# Mutations in an antibody Fv directed at a RidA family protein

The target was a RidA family protein from Eubacteriales.

Target sequence: MAIRRFESNGRYSKVVEHNGILYISGQVCKDPSGDIKAQTAQTLERIEEALLKYGSDKEHMLSATVYIKDMALFKEMNSVYDAWVVKDNEPARACVEAKLASPSILVEISCIAAVK

Starting Fv, each chain numbered sequentially: VH: DVQLQESGPSLVKPSQTLSLTCSVTGDSIRHGSWSWIRKFPGNRLEYMGYVIANIFTFYNPSLKSRISITRDTSKNQYYLDLNSVTTEDTATYYCANLLYGYWGQGTLVTVSA VL: DIVLTQSPATLSVTPGNSVSLSCRASQSVGDDLHWYQQKSHESPRLLIKFADQRASGIPSRFSGSGSGTDFTLSINSVETEDFGMYFCQQTASANRTFGGGTKLEIK

The two are predicted to dock like this:
């Protein structure tokens, strides 16, 4: 089975597909001026766009890794995440604190999903 | 199976608030991104804004002092309010979920004295 | 705001001929560029998503190409039902702007 790489930029691919599995690079919000809820909502929409673009959806997510700037933001991030995720089709998840690439970025999410 | 339907007045006087409802069937507005778009006479489309859940809204900067997009999950409806309208706000208004390609049929609103 | 400039504004074509419609972005949108068709008295219909992906149910005579700032919608062998307005839209920014449109009309 060939490895397929999409939207490559010389450093990484936004999406890699192998054996019907998508590996989606970490996504962040487009507009980081908002709080953790606004940033999480935007980030999840970008994840969903990537899923749909490459033949998956949020019901076929297998794993989500959430990188959060400060665990004090955990409850508010989850209030957005929990409303977005498909009940009974939740992915495996880790949420960990991390210093992100820009100080204005509060959350980054990477995702692994099955192609439909 | 997912249907969006705009409803509201077809005629609004200048300086009043234009209020529209989008009724959604076949999917829950509890999740997803729900937009308003308008088409002016002369076939120009303008993106007005969206709401994600009850948490994040984006408004076109040209409208941001006048626009509000809200939702009511118990009725599965989301709303557009556009304050202080002028004749330049005469347009066909659409509700849509752009990520999935769902559009309402559109409703013409005329702003006239 | 990202401005999308569509050209030509009007394109007259005899059915059976092929055409190309242009959309140019004021800054790079990657491949977050989508094409819509709107016929009189209808809602916009998604044709091409993400620059080159045909939406479900769209005939193969429609195709898209491009990335960054320059994008093309191609229609091979235009049919009479293809006449109407064509719009590009970008989703690279939160303000998901549309182009000014190209009217495709019978010659």
């Amino acid at each position: 089975m060939a490895i397929r790489r999409f939207e490559s930029n010389g450093r990484y691919s936004k999406v890699v597909e192998h054996n019907g599995i998508l590996y989606i690079s970490g996504q962040v919000c487009k507009d980081p001026s908002g709080d953790i809820k606004a940033q999480t909502a935007q980030t999840l929409e970008r994840i969903e766009e990537a899923l749909l673009k490459y033949g998956s959806d949020k019901e076929h997510m297998l794993s989500a890794t959430v990188y959060i700037k400060d665990m004090a933001l955990f409850k508010e991030m989850n209030s957005v995440y929990d409303a977005w995720v498909v009940k009974d089709n939740e992915p495996a998840r880790a949420c960990v604190e991390a210093k992100l690439a820009s100080p204005s970025i509060l959350v980054e999410i990477s995702c692994i999903a099955a192609v439909k | 199976d997912v249907q969006l339907q705009e409803s509201g007045p077809s005629l609004v006087k200048p300086s009043q608030t234009l209020s529209l409802t989008c009724s959604v069937t076949g999917d829950s507005i509890r999740h997803g991104s729900w937009s308003w778009i308008r088409k002016f006479p002369g076939n120009r489309l303008e993106y007005m804004g969206y709401v994600i859940a009850n948490i994040f809204t984006f408004y076109n900067p040209s409208l941001k002092s006048r626009i509000s997009i809200t939702r009511d999950t118990s009725k599965n409806q989301y709303y557009l309010d556009l304050n202080s309208v002028t004749t330049e706000d005469t347009a066909t208004y659409y509700c849509a979920n752009l990520l999935y390609g769902y559009w309402g049929q559109g409703t013409l609103v005329t702003v006239s004295a | 705001d990202i401005v999308l400039t569509q050209s030509p504004a009007t394109l007259s074509v005899t059915p059976g001929n092929s055409v190309s419609l242009s959309c140019r972005a004021s800054q790079s949108v990657g491949d977050d560029l989508h094409w819509y068709q709107q016929k009189s008295h209808e809602s916009p219909r998604l044709l091409i998503k993400f620059a080159d992906q045909r939406a479900s149910g769209i005939p193969s005579r429609f195709s898209g190409s491009g990335s960054g700032t320059d994008f093309t919608l191609s229609i091979n062998s235009v049919e009479t039902e293809d006449f109407g307005m064509y719009f590009c839209q970008q989703t690279a920014s939160a303000n998901r702007t549309f182009g000014g449109g190209t009217k495709l009309e019978i010659k």

All structures were modelled, and the effect of each mutation on binding was computed rather than measured.

## VH Ile52 to Gly, VL Phe50 to Tyr and VL Thr91 to Lys

Mutating VH isoleucine 52 to glycine, VL phenylalanine 50 to tyrosine and VL threonine 91 to lysine gave a variant that ranked worse than the starting template. Gly52 gave up CDR-H2 packing against target Ala41 and Glu45, and VH Ile55 lost target Lys37. Tyr50 added a hydrogen bond to target Glu49, while Lys91 made only marginal contact. The lost packing may have outweighed the new bond.

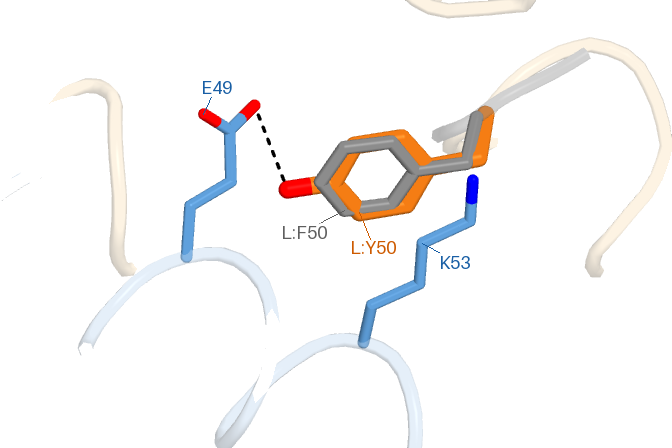
VL Phe50 to Tyr, with the old side chain gray, the new one orange, and target Glu49 and Lys53 blue. The close-ups each come from a single predicted structure, whose polar contacts are dashed; some don't hold up in repeat predictions, and the text doesn't count them.

## VH His31 to Asn

Changing VH histidine 31 to asparagine was predicted to be neutral. The histidine, in CDR-H1, had grazed target Lys58 and Ala83. The asparagine hydrogen-bonded to the Ala83 backbone, but brought no evident advantage.

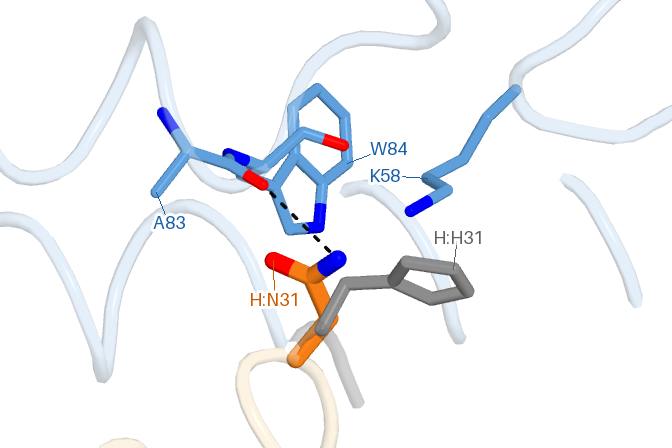
VH His31 to Asn beside target Lys58, Ala83 and Trp84.

## VH Tyr100 to Asp

With VH tyrosine 100 changed to aspartate, the variant ranked far worse. This CDR-H3 tyrosine had hydrogen-bonded to target Glu48 and packed against both it and Leu52. The variant could not be placed reliably on the target, plausibly because it exchanged a broad ring for a short acid beside a glutamate.

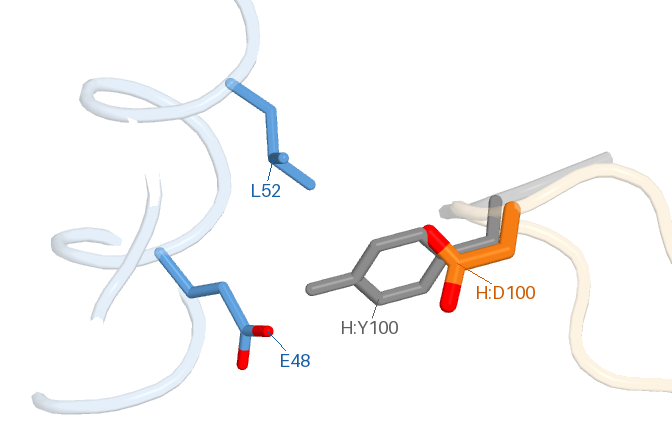
VH Tyr100 to Asp beside target Glu48 and Leu52.

## VH Ser33 to His, Ile55 to Glu and Tyr100 to Ser

Combining VH serine 33 to histidine, isoleucine 55 to glutamate and tyrosine 100 to serine was predicted to be strongly deleterious. Ser33 had hydrogen-bonded to target Glu45, and Ile55 had rested on target Lys37 and Val80. No dependable complex emerged. Losing Tyr100 may have sufficed, but the effects could not be separated.

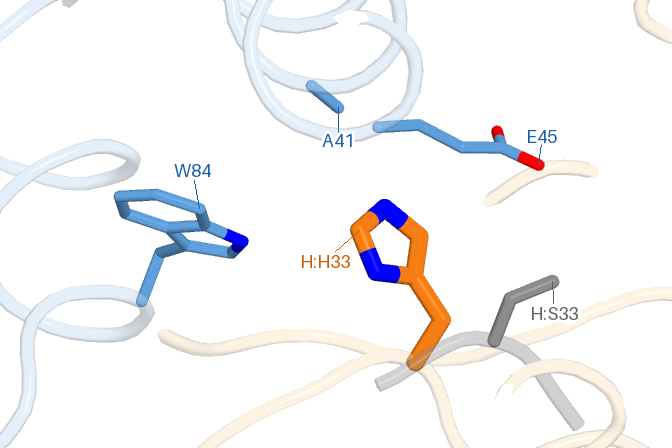
VH Ser33 to His beside target Ala41, Glu45 and Trp84.

## VH Ile55 to Val

The mutation of VH isoleucine 55 to valine ranked better and became the template. The shorter CDR-H2 side chain still packed against target Lys37 but no longer against Val80. The contacts did not explain the gain.

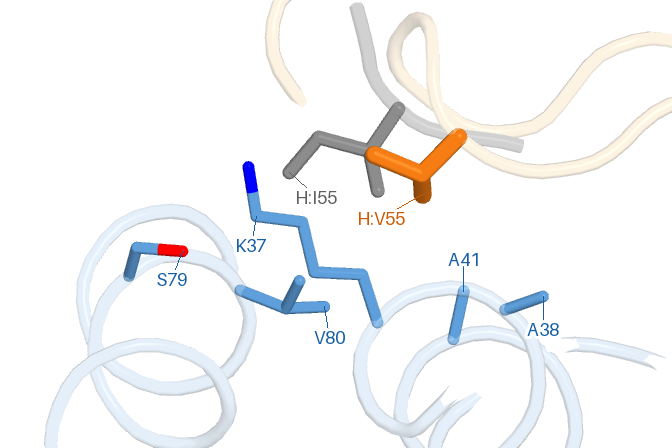
VH Ile55 to Val among target Lys37, Ala38, Ala41, Ser79 and Val80.

## VH Leu98 to Phe and VL Ala94 to Thr

VH leucine 98 to phenylalanine, paired with VL alanine 94 to threonine, left the ranking essentially unchanged. Neither residue at VH 98 made steady contact with the target. Thr94, in CDR-L3, gained packing against target Lys30, but the pair was not kept.

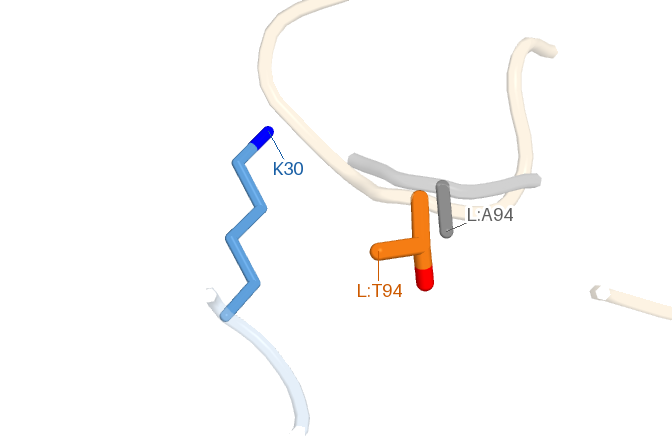
VL Ala94 to Thr beside target Lys30.

## VH Phe56 to Arg

Changing VH phenylalanine 56 to arginine was predicted to be deleterious. The CDR-H2 ring had lain against target Ala38 and Gln42. Arginine kept Ala38 and formed a salt bridge with target Asp31, but the Fv shifted. VH Val55 lost target Lys37, VL Ala92 lost its backbone hydrogen bond to target Lys30, and VL Arg96 lost its salt bridge with target Glu45. One new ion pair apparently could not repay these losses.

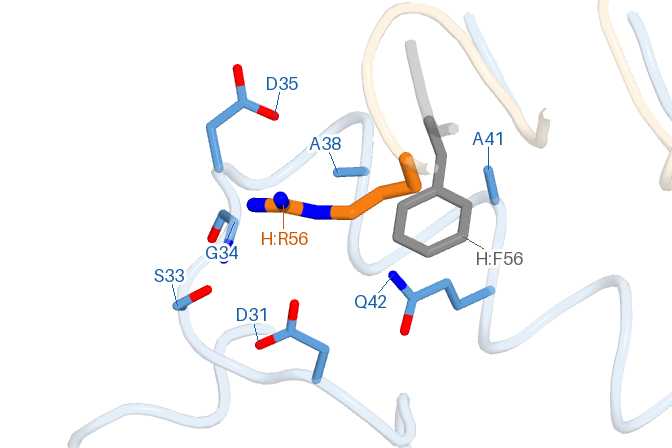
VH Phe56 to Arg near target Asp31, Ala38, Ala41 and Gln42.

## VH Tyr100 to Asp and VL Phe50 to Met

A variant joining VH tyrosine 100 to aspartate with VL phenylalanine 50 to methionine ranked far worse and had no reliable binding mode. Phe50, in CDR-L2, had covered target Glu49 and Lys53. Since Asp100 alone had been so damaging, little could be learned about the methionine.

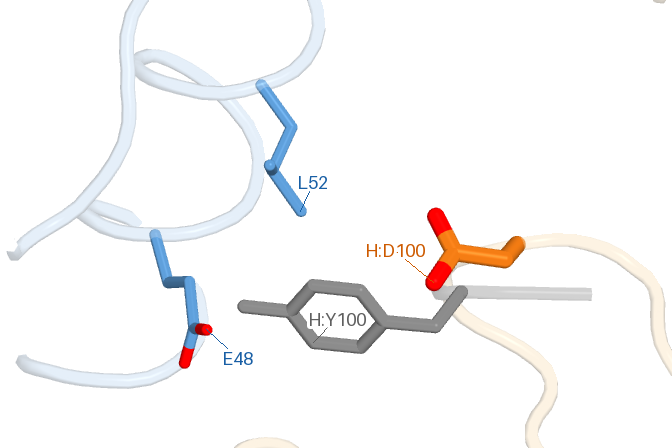
VH Tyr100 to Asp facing target Glu48 and Leu52.

## VH Tyr100 to Arg

VH tyrosine 100 to arginine ranked worse than the template. Arginine formed a salt bridge with target Glu48 but did not reproduce the ring's packing against Glu48 and Leu52. VL Phe50 also lost target Glu49, although VL Asp31 gained a salt bridge with target Lys53. A complementary charge cost less than aspartate had, yet the site seemed to need nonpolar surface too.

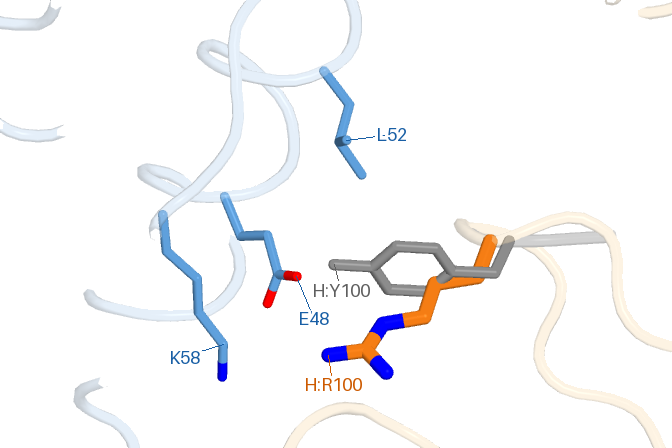
VH Tyr100 to Arg near target Glu48, Leu52 and Lys58.

## VH Leu99 to Arg and VL Thr91 to Ser

Together, VH leucine 99 to arginine and VL threonine 91 to serine were predicted to be strongly deleterious. Leu99, in CDR-H3, had packed against target Glu48, Glu49 and Leu52. Arginine kept Leu52 and formed salt bridges with target Glu45 and Glu48. VL 91 traded a hydrogen bond to target Glu49 for a backbone bond to target Lys30, and other VL contacts rearranged, leaving Arg96 near the like-charged Lys30. Burying arginine's charge may have cost more than its pairings returned, though its effect was not isolated.

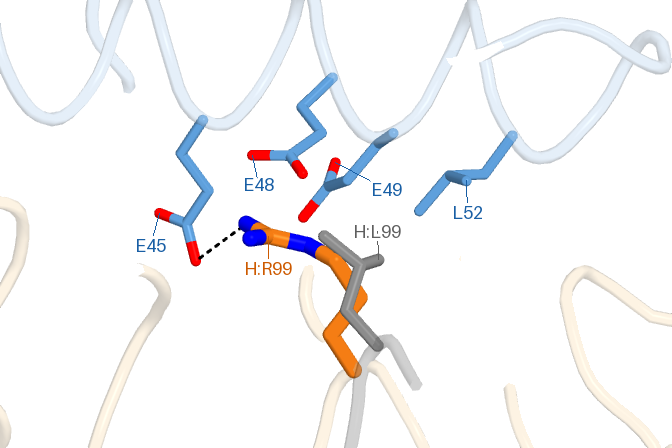
VH Leu99 to Arg among target Glu45, Glu48, Glu49 and Leu52.

## VH His31 to Asn, Ser33 to Phe and Phe56 to Tyr

The combination of VH histidine 31 to asparagine, serine 33 to phenylalanine and phenylalanine 56 to tyrosine was predicted to be beneficial, and became the template. Phe33 replaced a hydrogen bond to target Glu45 with packing against target Ala41, Glu45 and Trp84. Tyr56 lay against target Lys37, Ala38 and Ala41, while Asn31 made only light contacts.

VH Ile52, Ala53 and Val55 now met target Trp84, Ala83 and Ser79, respectively, with Ile52 and Val55 leaving their earlier partners. Broader packing across two helical segments was a plausible cause of the gain. Asn31 had been neutral alone, but neither aromatic mutation was tested separately.

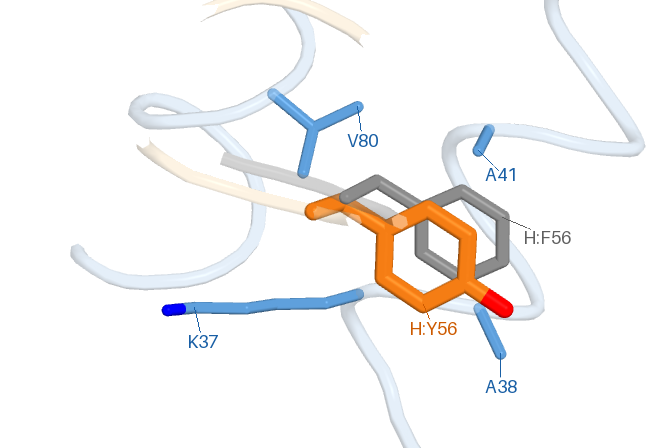
VH Phe56 to Tyr, with the old binder laid onto the new pose, near target Lys37, Ala38, Ala41 and Val80.

## VH Leu99 to Val

Shortening VH leucine 99 to valine produced a variant that ranked far worse. In this template, leucine had packed against target Glu45, Glu48 and Glu49, whereas valine met Glu48 and Leu52. New hydrogen bonds from VH Gly32 to target Ala83 and from VH Tyr50 to target Glu45 did not compensate. Leucine's reach and shape, beyond its hydrophobicity, appeared to matter.

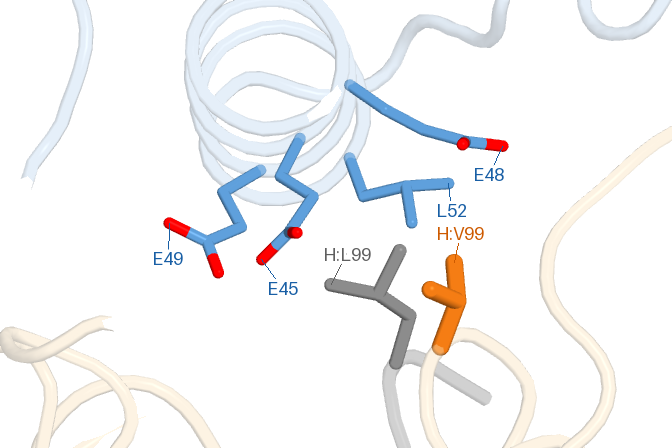
VH Leu99 to Val among target Glu45, Glu48, Glu49 and Leu52.

## VH Ile52 to Leu, VH Leu98 to Phe and VL Ala92 to Glu

VH isoleucine 52 to leucine, VH leucine 98 to phenylalanine and VL alanine 92 to glutamate were jointly predicted to be neutral. Leu52 gave up packing against target Trp84 and only brushed target Ala41 and Val80, while Phe98 again lacked steady contact. Glu92 formed a salt bridge with target Arg46, and the VH Asn31 backbone bonded to target Lys58. The template was retained.

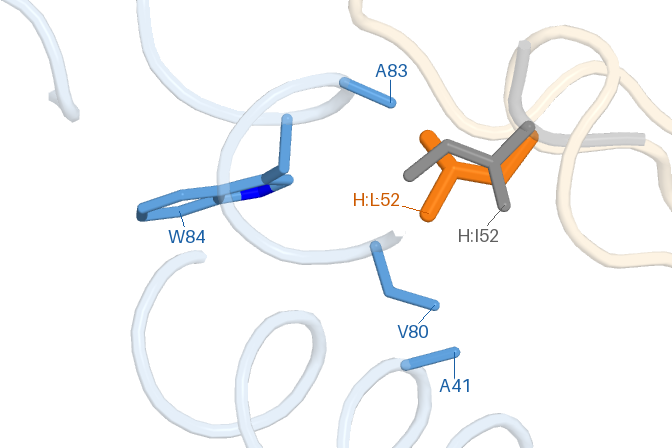
VH Ile52 to Leu near target Ala41, Val80, Ala83 and Trp84.

## VH Arg30 to Trp, Phe33 to Lys and Tyr100 to Val

Mutating VH arginine 30 to tryptophan, phenylalanine 33 to lysine and tyrosine 100 to valine ranked far worse, and no credible complex was obtained. Arg30 had been peripheral, but both lost rings had packed against target helices. Their removal was the likelier cause.

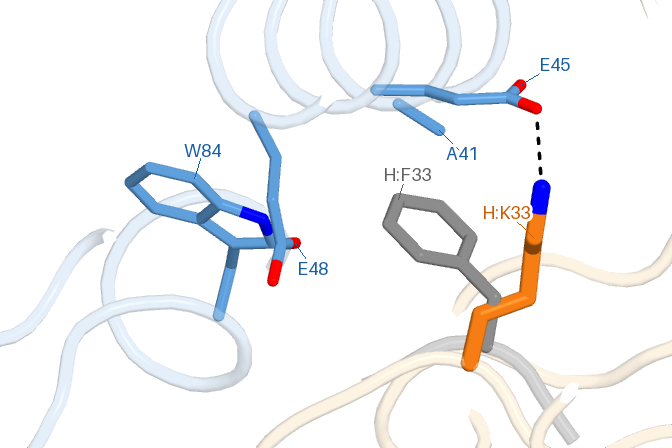
VH Phe33 to Lys near target Ala41, Glu45, Glu48 and Trp84.

## VH Asn31 to Trp, Tyr50 to His and Tyr100 to Phe

A strongly deleterious effect was predicted for VH asparagine 31 to tryptophan with tyrosine 50 to histidine and tyrosine 100 to phenylalanine. Asn31 and Tyr50 had touched the target only lightly, and the variant's placement was uncertain. Phe100 lacked the hydroxyl that had bonded to target Glu48, but crowding by Trp31 or the change at VH 50 could also have been responsible.

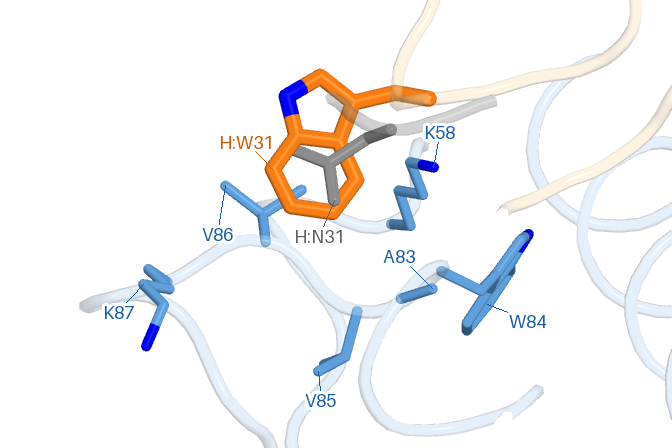
VH Asn31 to Trp near target Lys58, Ala83, Trp84, Val85 and Val86.

## VH Ile52 to Leu and VL Thr91 to Ser

Pairing VH isoleucine 52 to leucine with VL threonine 91 to serine ranked better, and both mutations were kept. Leu52 again left target Trp84, and Ser91 preserved the backbone hydrogen bond to target Lys30. The VH Asn31 backbone bonded to target Lys58 and VL Ala94 gained packing against target Gln42, while VH Val55 lost target Ser79. Each mutation had appeared earlier in a variant that brought no gain, so the benefit seemed to depend on context. Neither could be credited alone.

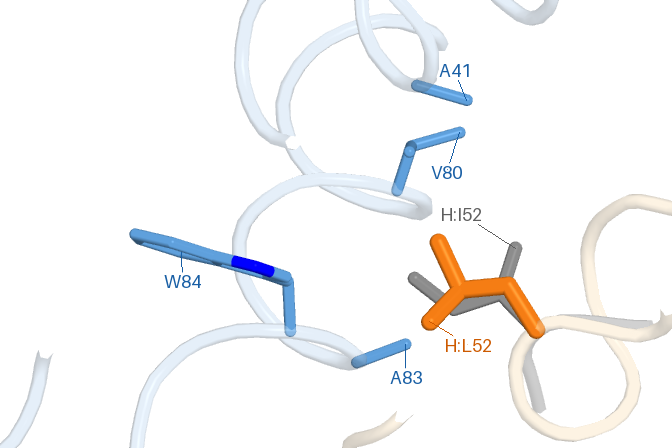
VH Ile52 to Leu beside target Ala41, Val80, Ala83 and Trp84.

## The resulting design

The best design ranked far better than the starting Fv, and its interface was modelled with confidence. It carried VH Asn31, Phe33, Leu52, Val55 and Tyr56, together with VL Ser91.

Final sequence: VH: DVQLQESGPSLVKPSQTLSLTCSVTGDSIRNGFWSWIRKFPGNRLEYMGYVLANVYTFYNPSLKSRISITRDTSKNQYYLDLNSVTTEDTATYYCANLLYGYWGQGTLVTVSA VL: DIVLTQSPATLSVTPGNSVSLSCRASQSVGDDLHWYQQKSHESPRLLIKFADQRASGIPSRFSGSGSGTDFTLSINSVETEDFGMYFCQQSASANRTFGGGTKLEIK

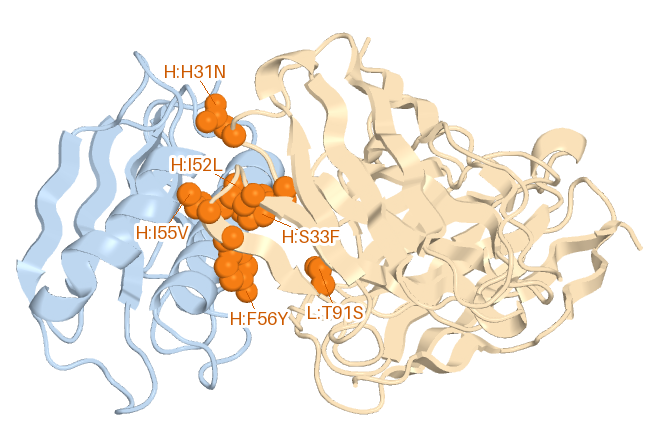
The final complex, with the target pale blue, the binder pale orange and side chains that differ from the start as orange spheres.

## What the target favored

The predictions favored shaped, largely nonpolar packing on the target helix running from Lys37 to Lys53, despite its many charges. VH 99 was best served by leucine against the target's glutamates. VH 100 was best served by tyrosine, which covered target Leu52 and hydrogen-bonded to Glu48. Every variant that replaced either residue ranked lower.

With less direct evidence, the predictions also favored rings at VH 33, against target Glu45 and Trp84, and at VH 56, against target Lys37, Ala38 and Ala41. A compact valine suited VH 55, near target Val80. VH Asn31 supplied hydrogen bonds around target Ala83, VL Phe50 covered target Glu49 and Lys53, and VL Asp31 and Arg96 paired with target Lys53 and Glu45, respectively.

The changes to avoid were shortening VH Leu99, placing an acid at VH 100, and trading packing for charge. Arginine found a salt bridge at VH 56, 99 and 100, yet each of those variants was predicted to bind less well.